User: The target is a cytochrome b5 heme-binding domain-containing protein from leotiomyceta: MVEHEPEPKRFEPKVPVQLDPPKDDPITVEELSKCDGTDPSRPTLVAIKGIVFDVSKNPAYGPNGQYHVFAGKDPSRALACSSLKPEDCRPDWYDLDDKEKTVLSEWFTFFSKRYNIVGKVKDATNY

The starting nanobody, numbered sequentially along its chain, is: EVQLLESGGGEVQPGGSLRLSCAASGFPILLYFMSWYRQAPGKQREWVSVIDFEGDTYYAESVKGRFTISRDNAKNTLYLQMSSLRAEDTAVYYCTSDPRPSGSVDSEDRYWGQGTLVTVKP

Folding the sequences together gives this model.
């Protein structure tokens, strides 16, 4: 009777991550949009449910990265729907079905275990 | 109309190498947790390797150091490079995909290919 090694839990990062305490500084949509990985003097930021994560350490979000479409935006809808379409990289998710909302919550947990929370999108309505 | 089509299996001598491919259609593999599983005759299906959303790779202890998982996003294709093959690696190898960070093997959103046979001669 051989116990097979299970697939690793996906929420847990491969290498332990030390995270800073979350910040709640307001970040305007305009300032967020500048943090899209194209300016090396700025962090690369992604908002999920209006909460802003610093993804700078992951080049996948940078200007040549496969997830660059999410950088400088709140792609909550895209993550909920498993979409890379630019038109889905937008914050509104309340009209989605329960399964899609659950997927979004799972992505929020996934990012929360890996990236510092550096603020909130100012005047967001999609918390 | 999600499809996963594995190829590259075959017979090989101990110590040999093979590269498995899994061509995906109907979804972008970038947004998915892509995995290899295998099932030897008379045995339970077992996890071999996974590449996660962010490109991090994980391996079962029995294959670590010998197998390399990778993906080519332009070709929408997952790979498993196998080296230093042993008789114990003989199995049907399955490609799987799952969009969920929660990661259930029994998820209705998880898809399975039909498999490709790898035989390592004793």
């Amino acid at each position: 009777m051989v116990e097979h090694e299970p697939e690793p839990k996906r929420f847990e990062p491969k290498v332990p991550v030390q995270l800073d305490p979350p910040k709640d500084d307001p970040i305007t949509v305009e300032e967020l949009s500048k943090c899209d990985g194209t300016d090396p003097s700025r962090p690369t930021l992604v908002a999920i449910k209006g909460i802003v994560f610093d993804v700078s350490k992951n080049p996948a979000y940078g200007p040549n990265g496969q997830y660059h479409v999410f950088a400088g935006k709140d792609p909550s809808r895209a993550l909920a729907c498993s979409s890379l379409k630019p038109e889905d990289c937008r914050p509104d998710w309340y009209d989605l079905d329960d399964k899609e909302k659950t997927v979004l919550s799972e992505w929020f947990t996934f990012f929360s275990k890996r990236y510092n929370i550096v603020g909130k999108v100012k005047d967001a309505t999609n918390y | 109309e999600v499809q996963l089509l594995e190829s590259g299996g075959g017979e090989v001598q101990p110590g040999g190498s093979l590269r498995l491919s899994c061509a995906a259609s109907g979804f972008p593999i970038l947004l998915y947790f892509m995995s290899w599983y295998r099932q030897a005759p008379g045995k339970q299906r077992e996890w071999v390797s996974v590449i996660d959303f962010e490109g991090d790779t994980y391996y079962a202890e029995s294959v670590k150091g010998r197998f390399t998982i990778s993906r080519d996003n332009a070709k929408n294709t997952l790979y498993l490079q196998m080296s230093s093959l042993r008789a114990e690696d003989t199995a049907v190898y399955y490609c799987t995909s799952d969009p969920r960070p929660s990661g259930s093997v029994d998820s209705e959103d998880r898809y399975w290919g039909q498999g490709t046979l790898v035989t390592v001669k004793p």

Reply: All structures and binding outcomes here are computed, not measured.

User: What does S35R/D52T/F53R do to the binder?

Reply: Predicted binding is much weaker. Binder R35 forms a salt bridge with target E7, but R53 keeps only W107 of the target aromatics that F53 touches, losing Y67 and F110. Charge probably suits that patch poorly, though no edit is isolated.

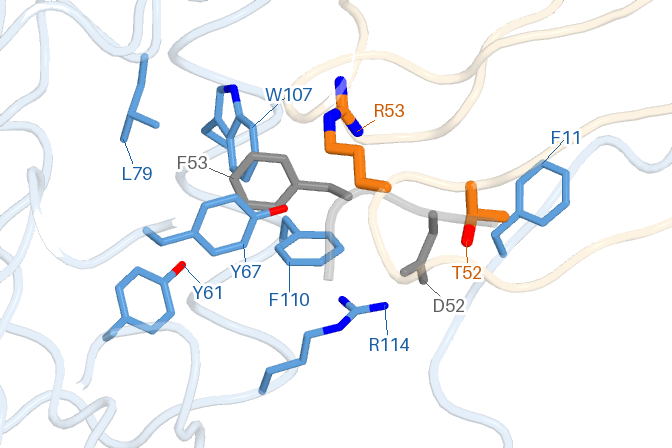
F53R and D52T near target Y67, W107 and F110, with old side chains gray, new ones orange and target residues blue. Each close-up shows one of several predicted models, with close polar atoms joined by dashes; the description keeps to bonds found in a majority of the models.

User: And F53N/R100E/R110W?

Reply: This variant is predicted to be strongly deleterious. It has no reliable pose, so its contacts are unknown. The edits remove an aromatic ring and the arginines that pair with target E106 and E7.

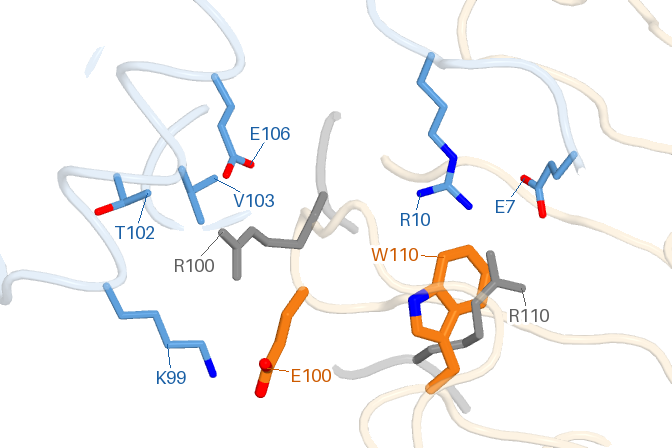
R100E and R110W overlaid on the earlier pose, near target E7, R10 and E106.

User: What about Y58Q/R110N?

Reply: The modelled interaction gets weaker. Binder Q58 still touches target P8 but no longer K14, and neutral N110 gives up the salt bridge to target E7. Either loss could matter.

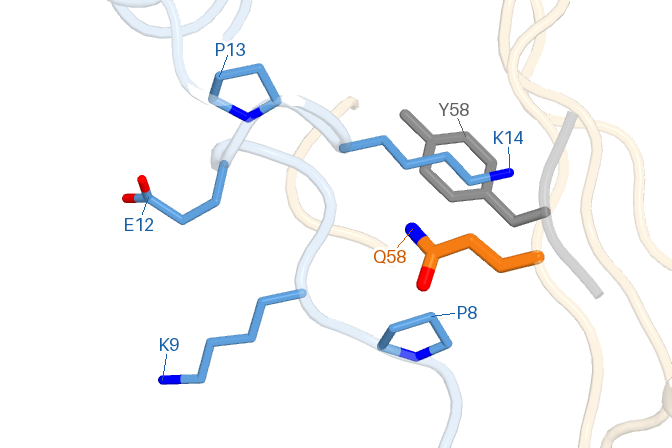
Y58Q beside target P8 and K14.

User: How does Y58H/R100I fare?

Reply: It is expected to reduce affinity sharply. Binder H58 preserves the packing on target P8 and K14. The likelier cost lies at target E106, which loses its salt bridge to binder position 100 and its hydrogen bond to S102.

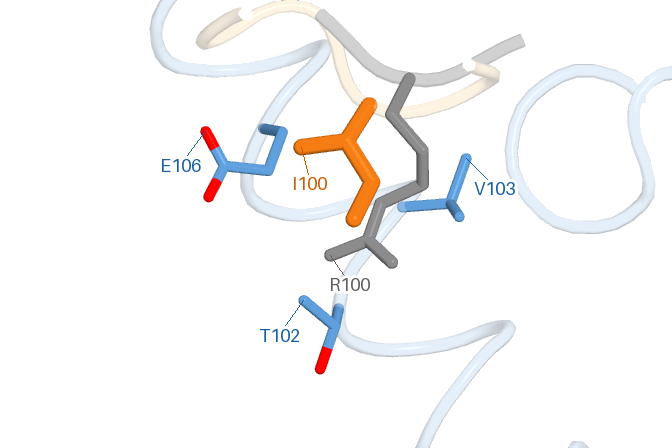
R100I beside target T102, V103 and E106.

User: And Y58A/S102D/R110K?

Reply: It is predicted to bind far more weakly. Binder A58 hardly reaches target P8, and D102 replaces a hydrogen bond to target E106 with a nearby like charge, probably repulsive. Binder K110 retains the salt bridge to target E7.

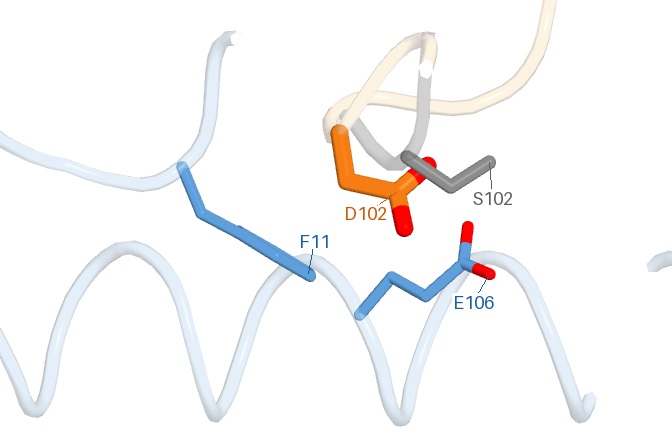
S102D beside target F11 and E106.

User: What happens with F33Y/P101G/G103R?

Reply: The modelled interaction gets stronger, making this the working design. Binder Y33 moves from target R10, W107 and F110 to F11, G101 sheds proline's packing, and R103 has no stable partner. Meanwhile, binder L31 gains target Y67 and W107. Removing proline may let the loops settle differently, but the contacts do not clearly explain the gain.

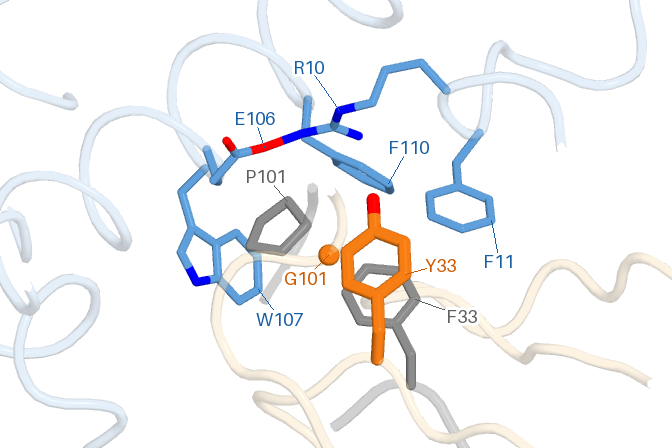
P101G and F33Y near target F11, W107 and F110.

User: What about R100F/R103A?

Reply: Predicted binding is weaker. Binder F100 leaves target T102 and V103 for F11, W107 and F110, while Y33 and D52 lose their packing there, suggesting competition for one surface. Binder position 103 has no lasting contact either way.

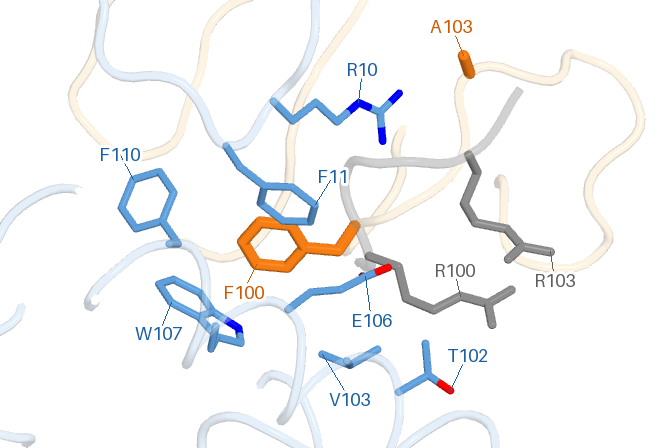
R100F and R103A, with target F11, V103, W107 and F110.

User: And D52Y/V105I?

Reply: This pair is expected to enhance affinity and joins the working design. Binder Y52 trades a salt bridge with target R114 for packing on F11 as well as F110, plausibly a better match for this aromatic surface. Binder I105 makes no consistent contact. The pose shifts, and binder Y33 and S35 gain hydrogen bonds to target E106 and E5, respectively.

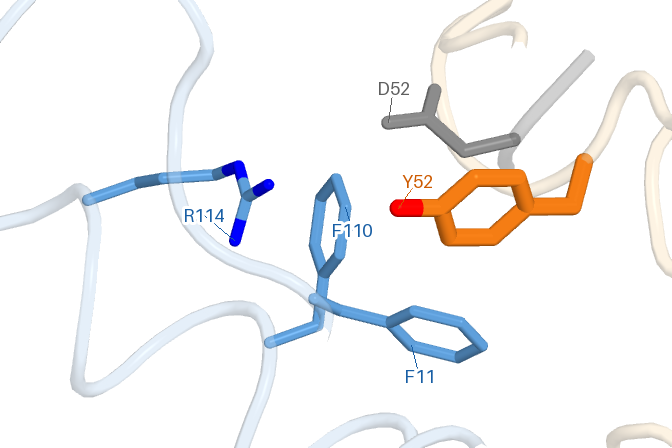
D52Y beside target F11, F110 and R114.

User: How about P99I/S102H?

Reply: The modelled interaction gets much weaker. Binder I99 and H102 turn glancing contacts into packing on target V103 and F11, but the pose moves and those hydrogen bonds to E106 and E5 disappear. The added bulk may displace the binder.

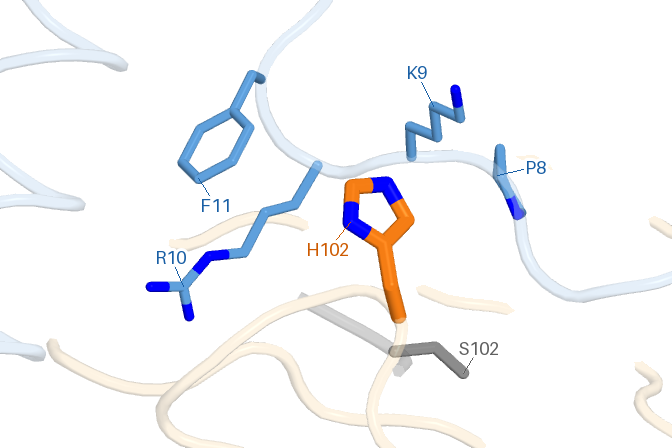
S102H near target R10 and F11, with the old binder overlaid on the new pose.

User: What does L30I/G55D do?

Reply: It is predicted to be beneficial, and both edits carry forward. Binder I30 keeps leucine's contacts with target Q66, Y67 and L84, while D55 only grazes Q66. Neighbouring binder D56 gains a salt bridge to target K14, which may contribute.

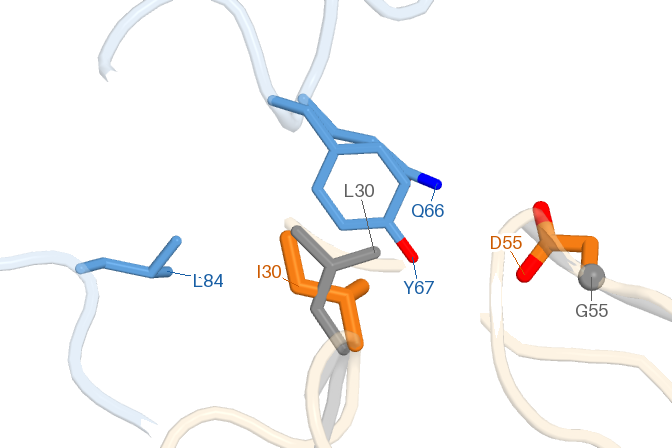
L30I and G55D near target Q66, Y67 and L84.

User: And Y52D/F53P?

Reply: This variant is predicted to bind more weakly. Binder D52 regains target R114 but loses F11, while P53 still rests against target W107 and F110. The pose shifts, breaking hydrogen bonds to target E106 and E5, which the restored salt bridge apparently cannot offset.

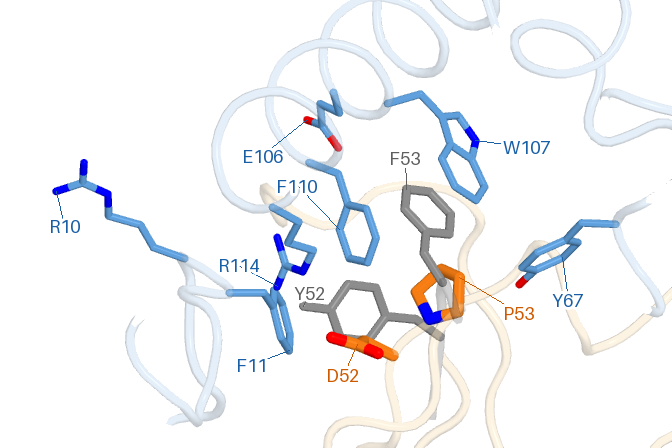
F53P and Y52D near target F11, W107, F110 and R114.

User: What about R100W/R110K?

Reply: These edits are expected to reduce affinity. Binder W100 still lies against target K99 and V103, but K110 loses the salt bridge to target E5. Arginine's longer reach may matter in this pose.

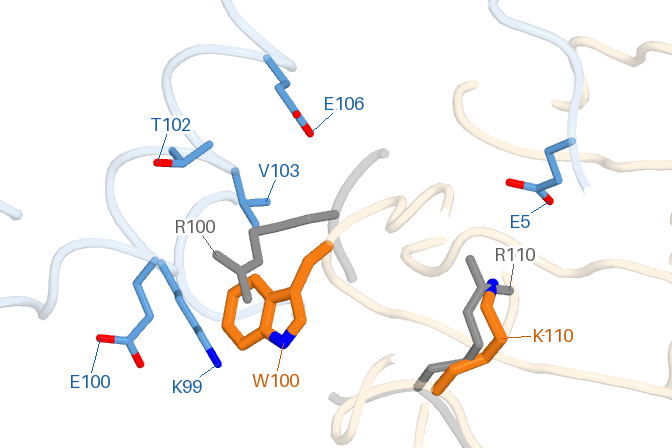
R100W and R110K near target E5, K99 and V103.

User: How does F53M/E54H/R103H compare?

Reply: Predicted binding is far weaker, and the pose shifts. Binder M53 keeps target W107 but loses E106 and F110. Binder H54 retains the hydrogen bond to target Y61, but not those to N58, Y67 and Y115, and H103 exchanges a salt bridge to target E7 for a hydrogen bond. All three could contribute.

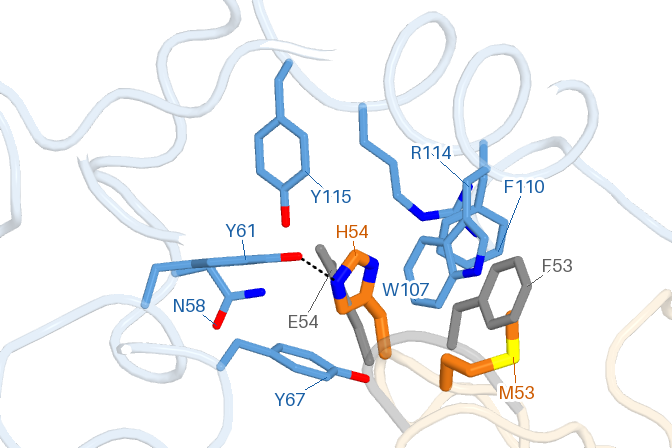
E54H and F53M among target N58, Y61, W107, F110 and Y115.

User: And F53V/G101N?

Reply: The pair is predicted to be neutral, so the working design stays. Binder V53 still packs against target W107 and F110, and N101 adds contacts with target R10 and F11. The pose shifts, with gains at target Q66 and K14 perhaps balancing contacts lost by binder Y33 and S35.

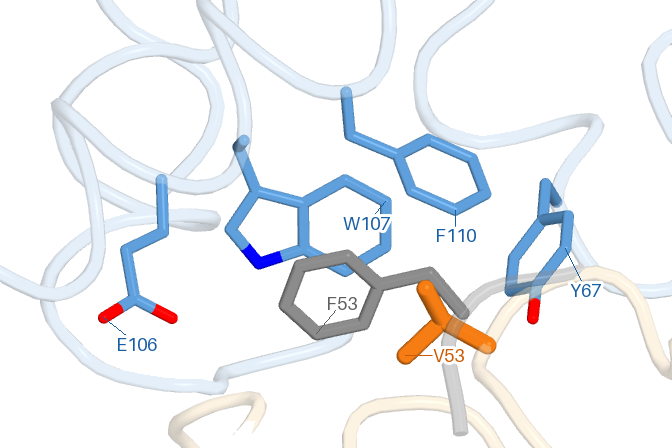
F53V beside target E106, W107 and F110.

User: What happens with Y33F/Y52D/R103G?

Reply: These reversions are predicted to be strongly deleterious. Binder F33 lacks the hydroxyl for bonding to target E106, D52 swaps target F11 for R114, and G103 cannot form a salt bridge with target E7. The pose also changes, losing hydrogen bonds to target E3 and E5.

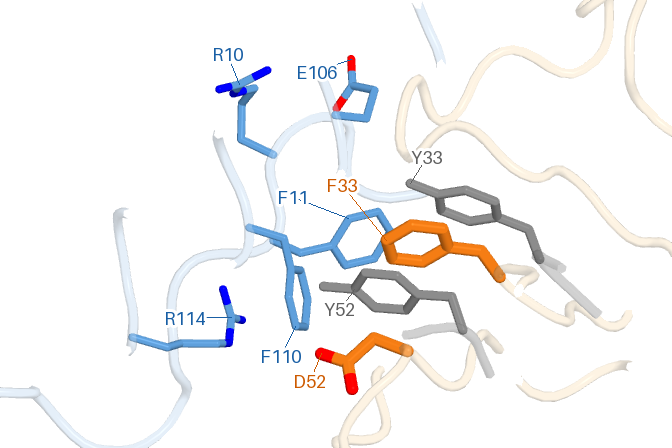
Y52D and Y33F near target F11, E106, F110 and R114.

User: How about S35N/T57V?

Reply: Predicted binding is about the same, and neither edit is kept. Binder N35 preserves the hydrogen bond to target E5. Binder position 57 bonds to target K14 through its backbone, which may be why valine serves too.

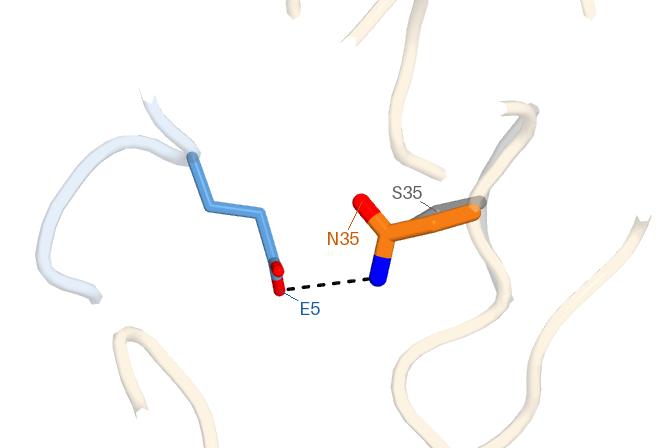
S35N beside target E5.

User: Which design is best overall?

Reply: The working design, carrying L30I/F33Y/D52Y/G55D/P101G/G103R/V105I, is predicted to bind far more tightly than the start, with a confidently modelled interface: EVQLLESGGGEVQPGGSLRLSCAASGFPIILYYMSWYRQAPGKQREWVSVIYFEDDTYYAESVKGRFTISRDNAKNTLYLQMSSLRAEDTAVYYCTSDPRGSRSIDSEDRYWGQGTLVTVKP

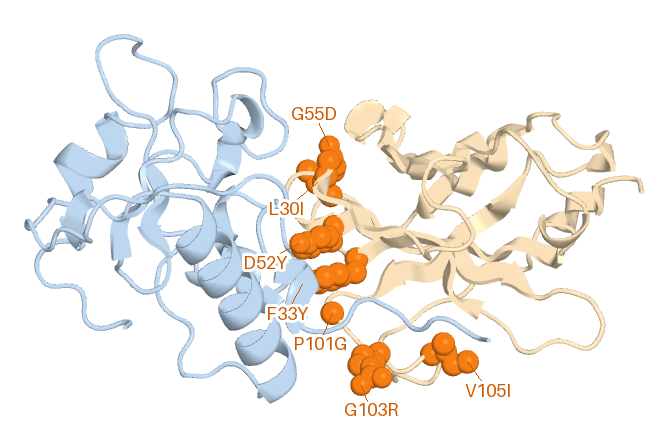
The whole complex, with the target pale blue, the binder pale orange and changed side chains as orange spheres.

User: What does this target want from a binder?

Reply: The predictions favor a hydrophobic core with polar partners around it, though edits come in groups, so individual preferences are inferences. Aliphatic binder residues 30 and 31 cover target Y67 and L84. Tyrosines at binder 33 and 52 meet target F11, with the first also bonding to E106. Binder 53 suits a hydrophobic side chain touching both target W107 and F110, such as phenylalanine or valine.

Around that core, binder E54 hydrogen-bonds to target N58, Y61 and Y115, and binder D56 pairs with target K14 and R114. The target's acidic N-terminus favors arginines at binder 103 and 110 and hydrogen-bond donors at 35 and 37.

On the binder, the predictions argue against arginine at 53, acid at 102, added bulk at 99 and 102 together, and a return to aspartate at 52. They also favor keeping Y58, R100 and R110, since every variant replacing one is predicted to bind more weakly.